The target is the sulfur carrier protein ThiS from Bacillaceae.

Target sequence: MKSIQLNGKTIELPETVHCIQDLLELYKLENRIVVVEVNKEIIYKEQYTAQALSDRDTVEIVHFVGGG

Starting nanobody, numbered sequentially along the chain: EVQLLESGGGEVQPGGSLRLSCAASGFTVSDYYMSWYRQAPGKQREWVSVITPRGNTLYAESVKGRFTISRDNAKNTLYLQMSSLRAEDTAVYYCTSIEIGDVGDLYEPDYWGQGTLVTVKP

Every structure and outcome here is computed, and none comes from a binding experiment.

## Variant 1: R54I and D102P

Q: What happens when the binder takes R54I in CDR2 together with D102P in CDR3?

A: Predicted affinity decreases, so the starting design remains the running best. Arg54 forms salt bridges with target Glu37 and Glu60, and Asp102 pairs with target Lys9. Ile54 still rests against target Glu37 and Lys40 but has no charge, while Pro102 hardly reaches the target. Binder Tyr33 also loses its hydrogen bond to Glu60. Lost charge pairing is a likely cause, though the cost cannot be assigned to either mutation.

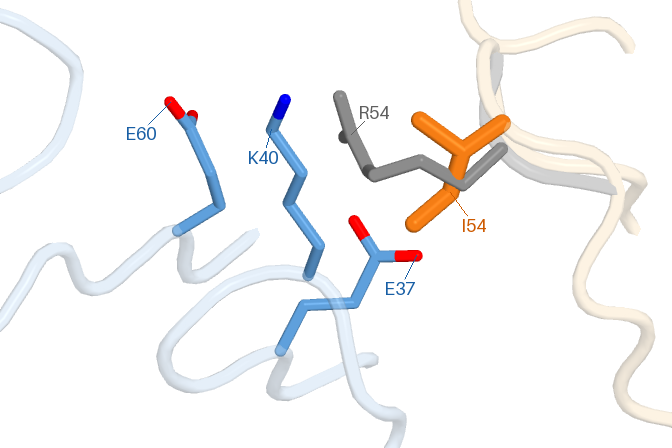
R54I, with the old side chain in gray, the new one in orange, and target Glu37, Lys40 and Glu60 in blue. Only one of the repeated predictions is pictured each time, with dashes for its possible hydrogen bonds; the discussion ignores those that don't recur across predictions.

## Variant 2: N56L

Q: How does CDR2 respond to N56L, which swaps an amide for a hydrocarbon of similar size?

A: The variant is far less likely to bind, by the model. Asn56 hydrogen-bonds to target Glu37 and the backbone of target Lys40, and lies against target Ile42. A leucine side chain cannot make those bonds, which probably matters, but the variant has no reliable predicted pose in which to check.

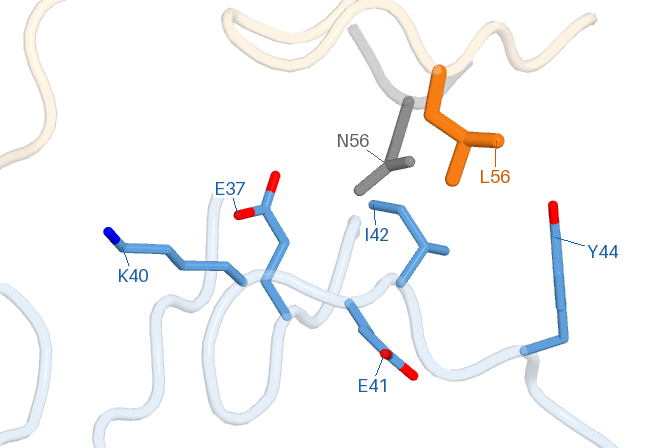
N56L beside target Glu37, Lys40, Glu41, Ile42 and Tyr44.

## Variant 3: N56V

Q: What about the smaller, branched side chain of N56V at the same position?

A: This variant ranks far lower than the running best. The model cannot place it on the target with confidence, so its contacts are unknown. Like leucine, valine lacks the polar group that Asn56 offers to target Glu37 and Lys40, suggesting that compact size alone is not enough.

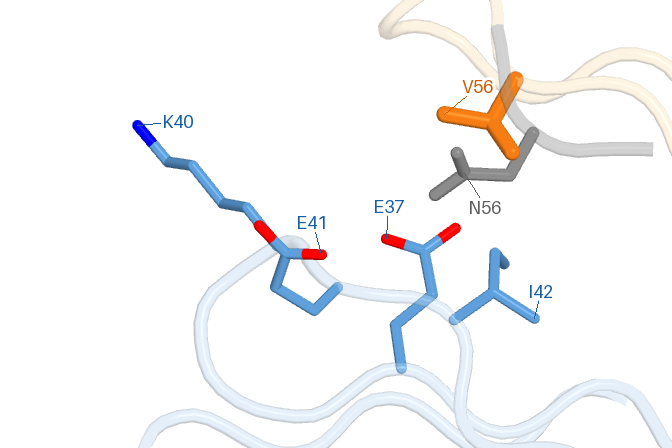
N56V with target Glu37, Lys40, Glu41 and Ile42.

## Variant 4: G101E

Q: G101E gives a CDR3 glycine an acidic side chain. Which way does the prediction move?

A: Predicted affinity decreases sharply. Gly101 uses its backbone to hydrogen-bond with target Asn7, and no trustworthy pose emerges for Glu101. Glycine allows backbone shapes that are difficult for other residues, so the loop may need it to present that bond.

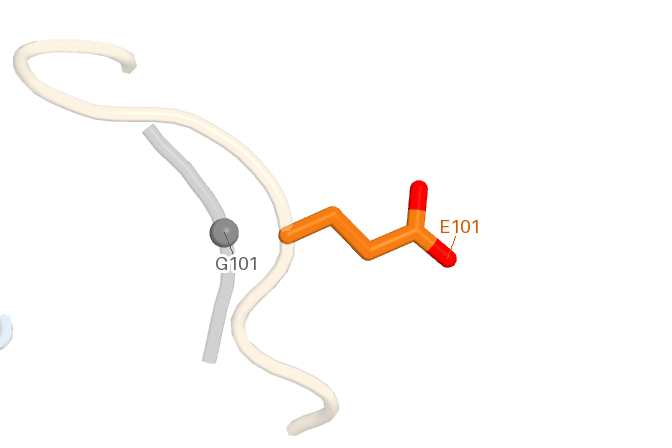
G101E, with no target residue near enough to be drawn.

## Variant 5: L106S

Q: What follows from L106S, which puts a small polar residue in place of a CDR3 leucine?

A: The modelled interaction gets stronger, and L106S enters the running best. Leu106 only grazes target His63, and Ser106 makes similarly faint contact with target His63 and Val65. The contacts do not explain the gain. Possibly serine suits a position where a hydrophobic side chain finds little target surface to cover.

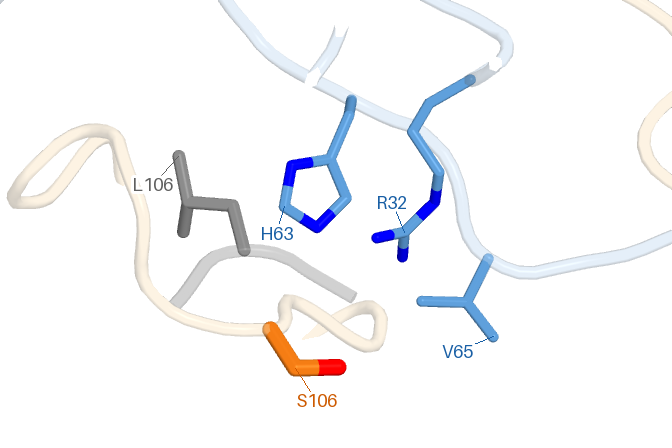
L106S near target Arg32, His63 and Val65, with the old binder laid onto the new pose.

## Variant 6: I100Y

Q: How does an aromatic ring fare in CDR3, introduced by I100Y?

A: It ranks far lower, and isoleucine stays. Ile100 sits against target Asn7, Glu60 and Val62. Tyr100 keeps those neighbours and adds a hydrogen bond to Asn7, while binder Tyr107 gains a backbone bond with target Val65. However, binder Arg54 loses its salt bridge to target Glu37 and comes near the like charge of target Lys40. The bulky ring may shift the surrounding interface at a cost that the new bonds do not repay.

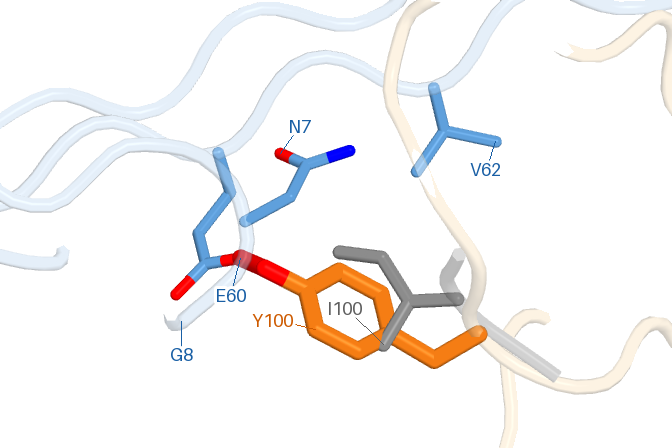
I100Y among target Asn7, Gly8, Glu60 and Val62.

## Variant 7: Y33K

Q: In CDR1, Y33K trades a ring for a flexible, positively charged chain. What is the result?

A: Binding becomes much less likely, by the model. Tyr33 covers target Val35 and Val62 and hydrogen-bonds to target Glu60. Lysine could in principle pair with that glutamate, but the prediction yields no dependable pose. The site seems to prefer a broad ring tipped with a polar group.

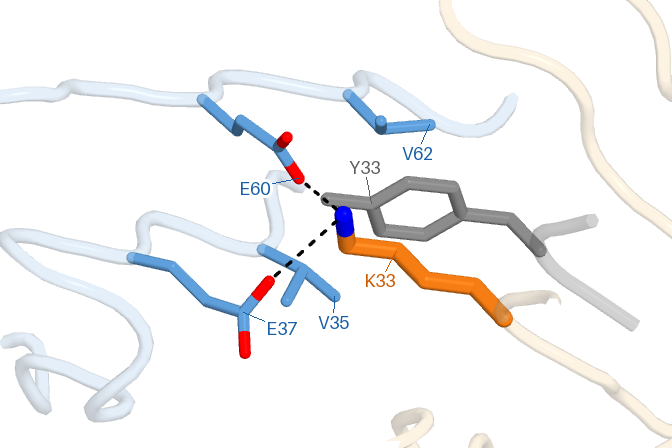
Y33K with target Val35, Glu37, Glu60 and Val62.

## Variant 8: N56W

Q: Back in CDR2, what does the much larger side chain of N56W do?

A: The modelled interaction gets weaker, so Asn56 is kept. Trp56 preserves the hydrogen bond to the backbone of target Lys40 and leans on target Glu37, Glu41 and Ile42, but asparagine's bond to Glu37 is gone. Binder Thr52 also loses its hold on Glu37, and binder Ile100 comes off target Glu60. The added surface apparently cannot replace the polar network around Glu37.

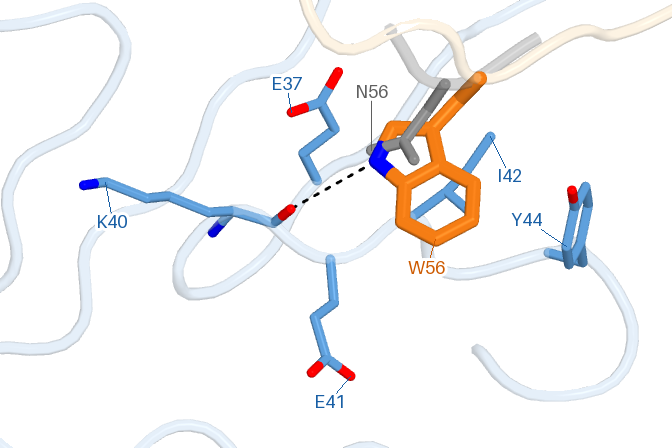
N56W alongside target Glu37, Lys40, Glu41, Ile42 and Tyr44.

## Variant 9: T52N

Q: T52N exchanges one small polar residue for another in CDR2. Does it make a difference?

A: Yes, predicted affinity decreases greatly. Thr52 both hydrogen-bonds to target Glu37 and fits closely against it, whereas Asn52 retains only the bond. Nearby, binder Asn56 loses its bond to the backbone of target Lys40, and binder Leu58 parts from target Ile42. Threonine's shape probably helps seat this whole stretch of the loop.

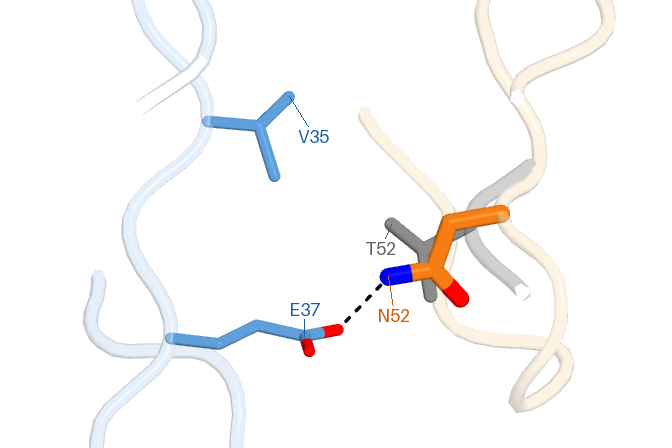
T52N next to target Val35 and Glu37.

## Variant 10: Y107G

Q: What happens when Y107G removes a CDR3 side chain altogether?

A: The variant ranks higher and becomes the running best, now carrying L106S and Y107G. Tyr107 rests on target His63, while Gly107 only brushes target His63, Phe64 and Val65. Reduced contact does not itself explain the gain. One possibility is that glycine lets the loop settle more comfortably against the target.

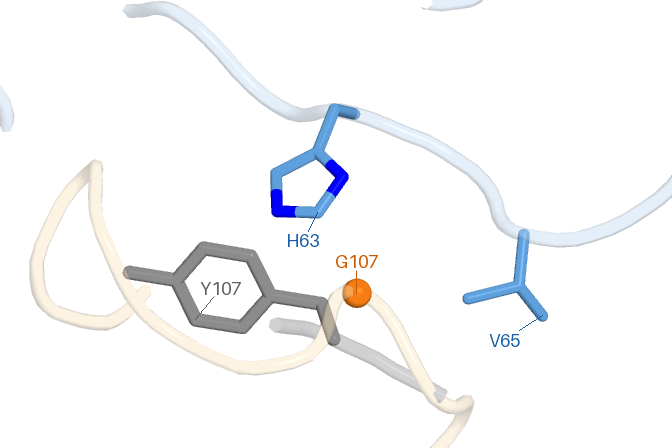
Y107G with target His63 and Val65.

## Variant 11: Y33F

Q: Y33F keeps the CDR1 ring and removes its hydroxyl. How does it compare?

A: The modelled interaction gets much weaker. Phe33 covers target Val35 and Val62 just as Tyr33 does, but cannot hydrogen-bond to target Glu60. With the packing preserved, the comparison points to the hydroxyl, which probably provides a polar partner for this acidic part of the target.

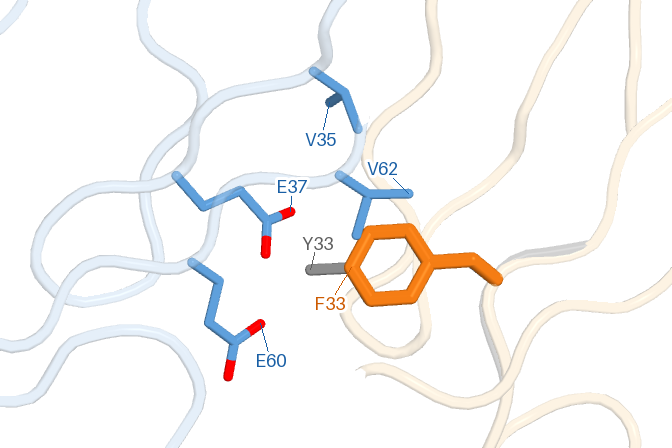
Y33F beside target Val35, Glu37, Glu60 and Val62.

## Variant 12: L58I

Q: What is the effect of moving a side chain's branch point, as L58I does in CDR2?

A: Predicted affinity decreases by a wide margin. Leu58 contacts target Val35, Ile42 and Tyr44, and Ile58 no longer reaches Tyr44. Binder Tyr33 also leaves Val35, and binder Asn56 loses its bond to the backbone of target Lys40. A new backbone hydrogen bond from binder Val103 to target His63 does not compensate. Since the isomers are similarly hydrophobic, shape is the likely difference.

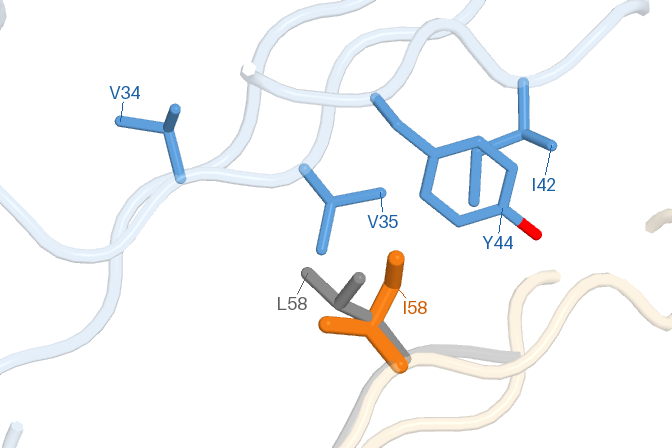
L58I with target Val34, Val35, Ile42 and Tyr44.

## Variant 13: G107E

Q: Where does G107E rank, with an acidic side chain replacing this CDR3 glycine?

A: It ranks lower, and Gly107 remains. Glu107 presses against target His63, which glycine only skims, and binder Asp105 loses its backbone hydrogen bond to that histidine. Tyrosine and glutamate both contact His63 from this position and both rank below glycine, so a sizeable side chain may hinder the loop's fit.

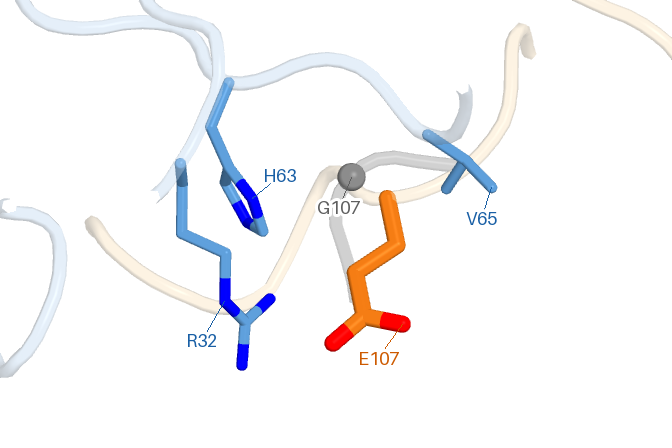
G107E near target Arg32, His63 and Val65.

## Variant 14: I98Q and I100L

Q: I98Q and I100L replace two CDR3 isoleucines at once. What does the pair do?

A: Predicted affinity increases, and both mutations join the running best. Gln98 keeps the packing of Ile98 against target Val62 and Phe64 and adds a hydrogen bond to the backbone of target His63. Leu100 stays on target Asn7 and Glu60 but gives up Val62.

Elsewhere, binder framework residue Arg45 gains a backbone bond with target Gly67, and binder Thr52 meets target Val35. Binder Tyr33 loses its bond to Glu60 and bonds to target Glu37, while binder Arg54 loses its Glu37 salt bridge and nears the positive charge of target Lys40. Glutamine's ability to pack and bond together is a plausible benefit, but neither mutation is tested alone.

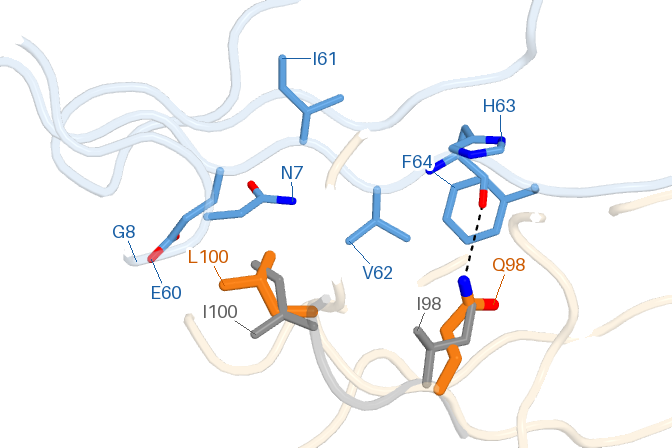
I98Q and I100L with target Asn7, Glu60, Val62, His63 and Phe64.

## Variant 15: E108I

Q: How does the binder respond when E108I makes an acidic CDR3 position hydrophobic?

A: Predicted affinity is essentially unchanged, and the running best keeps Glu108. The glutamate lies against target Val65, which Ile108 scarcely reaches. This suggests that neither the charge nor that contact is decisive.

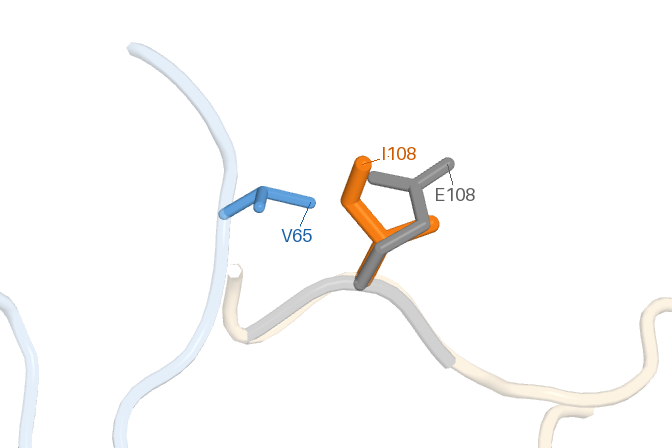
E108I beside target Val65.

## Variant 16: L100P

Q: What comes of placing proline in CDR3 through L100P?

A: By the model, this variant is less likely to bind. Leu100 fits against target Asn7 and Glu60, whereas Pro100 makes only glancing contact with Glu60 and target Val62. Binder Arg54 loses its salt bridge to Glu60, and binder Gln98 lifts off target Val62 and Phe64. Proline's short reach and constrained backbone may both contribute.

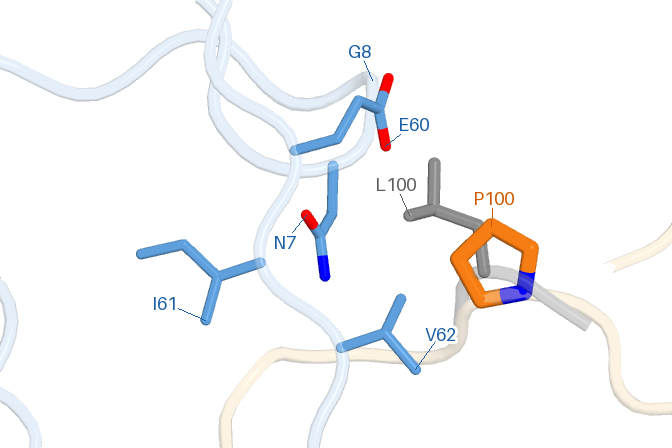
L100P among target Asn7, Gly8, Glu60, Ile61 and Val62.

## Variant 17: L100W and S106R

Q: L100W and S106R both enlarge CDR3 side chains. How do they fare together?

A: The modelled interaction gets far weaker, and neither is kept. Trp100 retains leucine's contacts with target Asn7 and Glu60, reaches target Gly8 and hydrogen-bonds to Asn7. Arg106, like Ser106, has little contact with the target. Binder Gly107 gains a backbone bond with target Val65, but binder Tyr37 loses its packing there, and binder Gln98 leaves target Val62. The result resembles I100Y and hints at too much bulk at position 100, although Arg106 may share the cost.

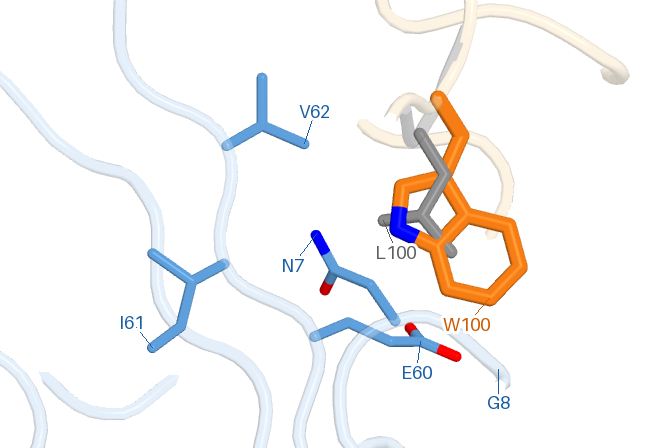
L100W with target Asn7, Gly8, Glu60, Ile61 and Val62.

## The overall best and what the predictions favor

Variant 14 is the overall best. It carries I98Q, I100L, L106S and Y107G, ranks far higher than the starting design, and has a confidently predicted interface.

Its sequence: EVQLLESGGGEVQPGGSLRLSCAASGFTVSDYYMSWYRQAPGKQREWVSVITPRGNTLYAESVKGRFTISRDNAKNTLYLQMSSLRAEDTAVYYCTSQELGDVGDSGEPDYWGQGTLVTVKP

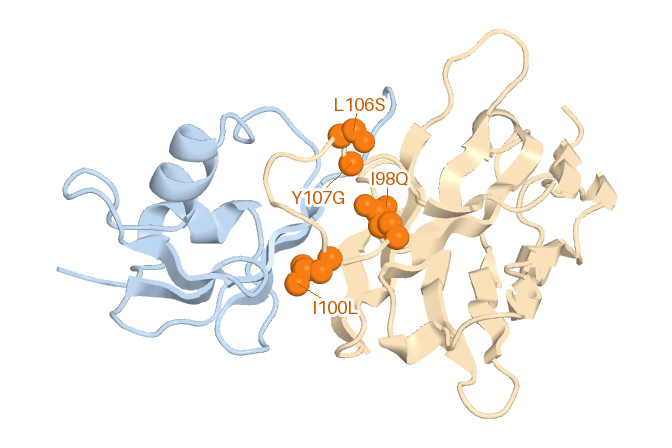
The whole final complex, with the target in pale blue, the binder in pale orange, and the side chains that differ from the start as orange spheres.

Around target Glu37 and Glu60, the predictions favor precisely shaped polar partners. Binder Tyr33, Thr52 and Asn56 all hydrogen-bond to Glu37 in the best design, and every replacement tried for them ranks lower. Binder Arg54 and Asp102 supply opposite charges to target Glu60 and Lys9, although they are only tested together.

The target's hydrophobic surface is met by binder Leu58, which is favored over isoleucine against target Val35, Ile42 and Tyr44. Binder Trp47 and Val50 cover target Phe64, binder Tyr37 meets target Val65, and binder Val103 lies on target Leu6 and Tyr27, but no variant tests these positions.

In CDR3, the predictions favor glutamine at 98 paired with a medium aliphatic residue, leucine, at 100, along with glycine at 101 and 107 and a small polar serine at 106. They disfavor aromatic rings or proline at 100, hydrophobic replacements at 56, and loss of the hydroxyl at 33. Even conservative swaps at 33, 52 and 58 carry large predicted costs, and an added contact is no guarantee of a higher rank when neighbouring residues lose theirs.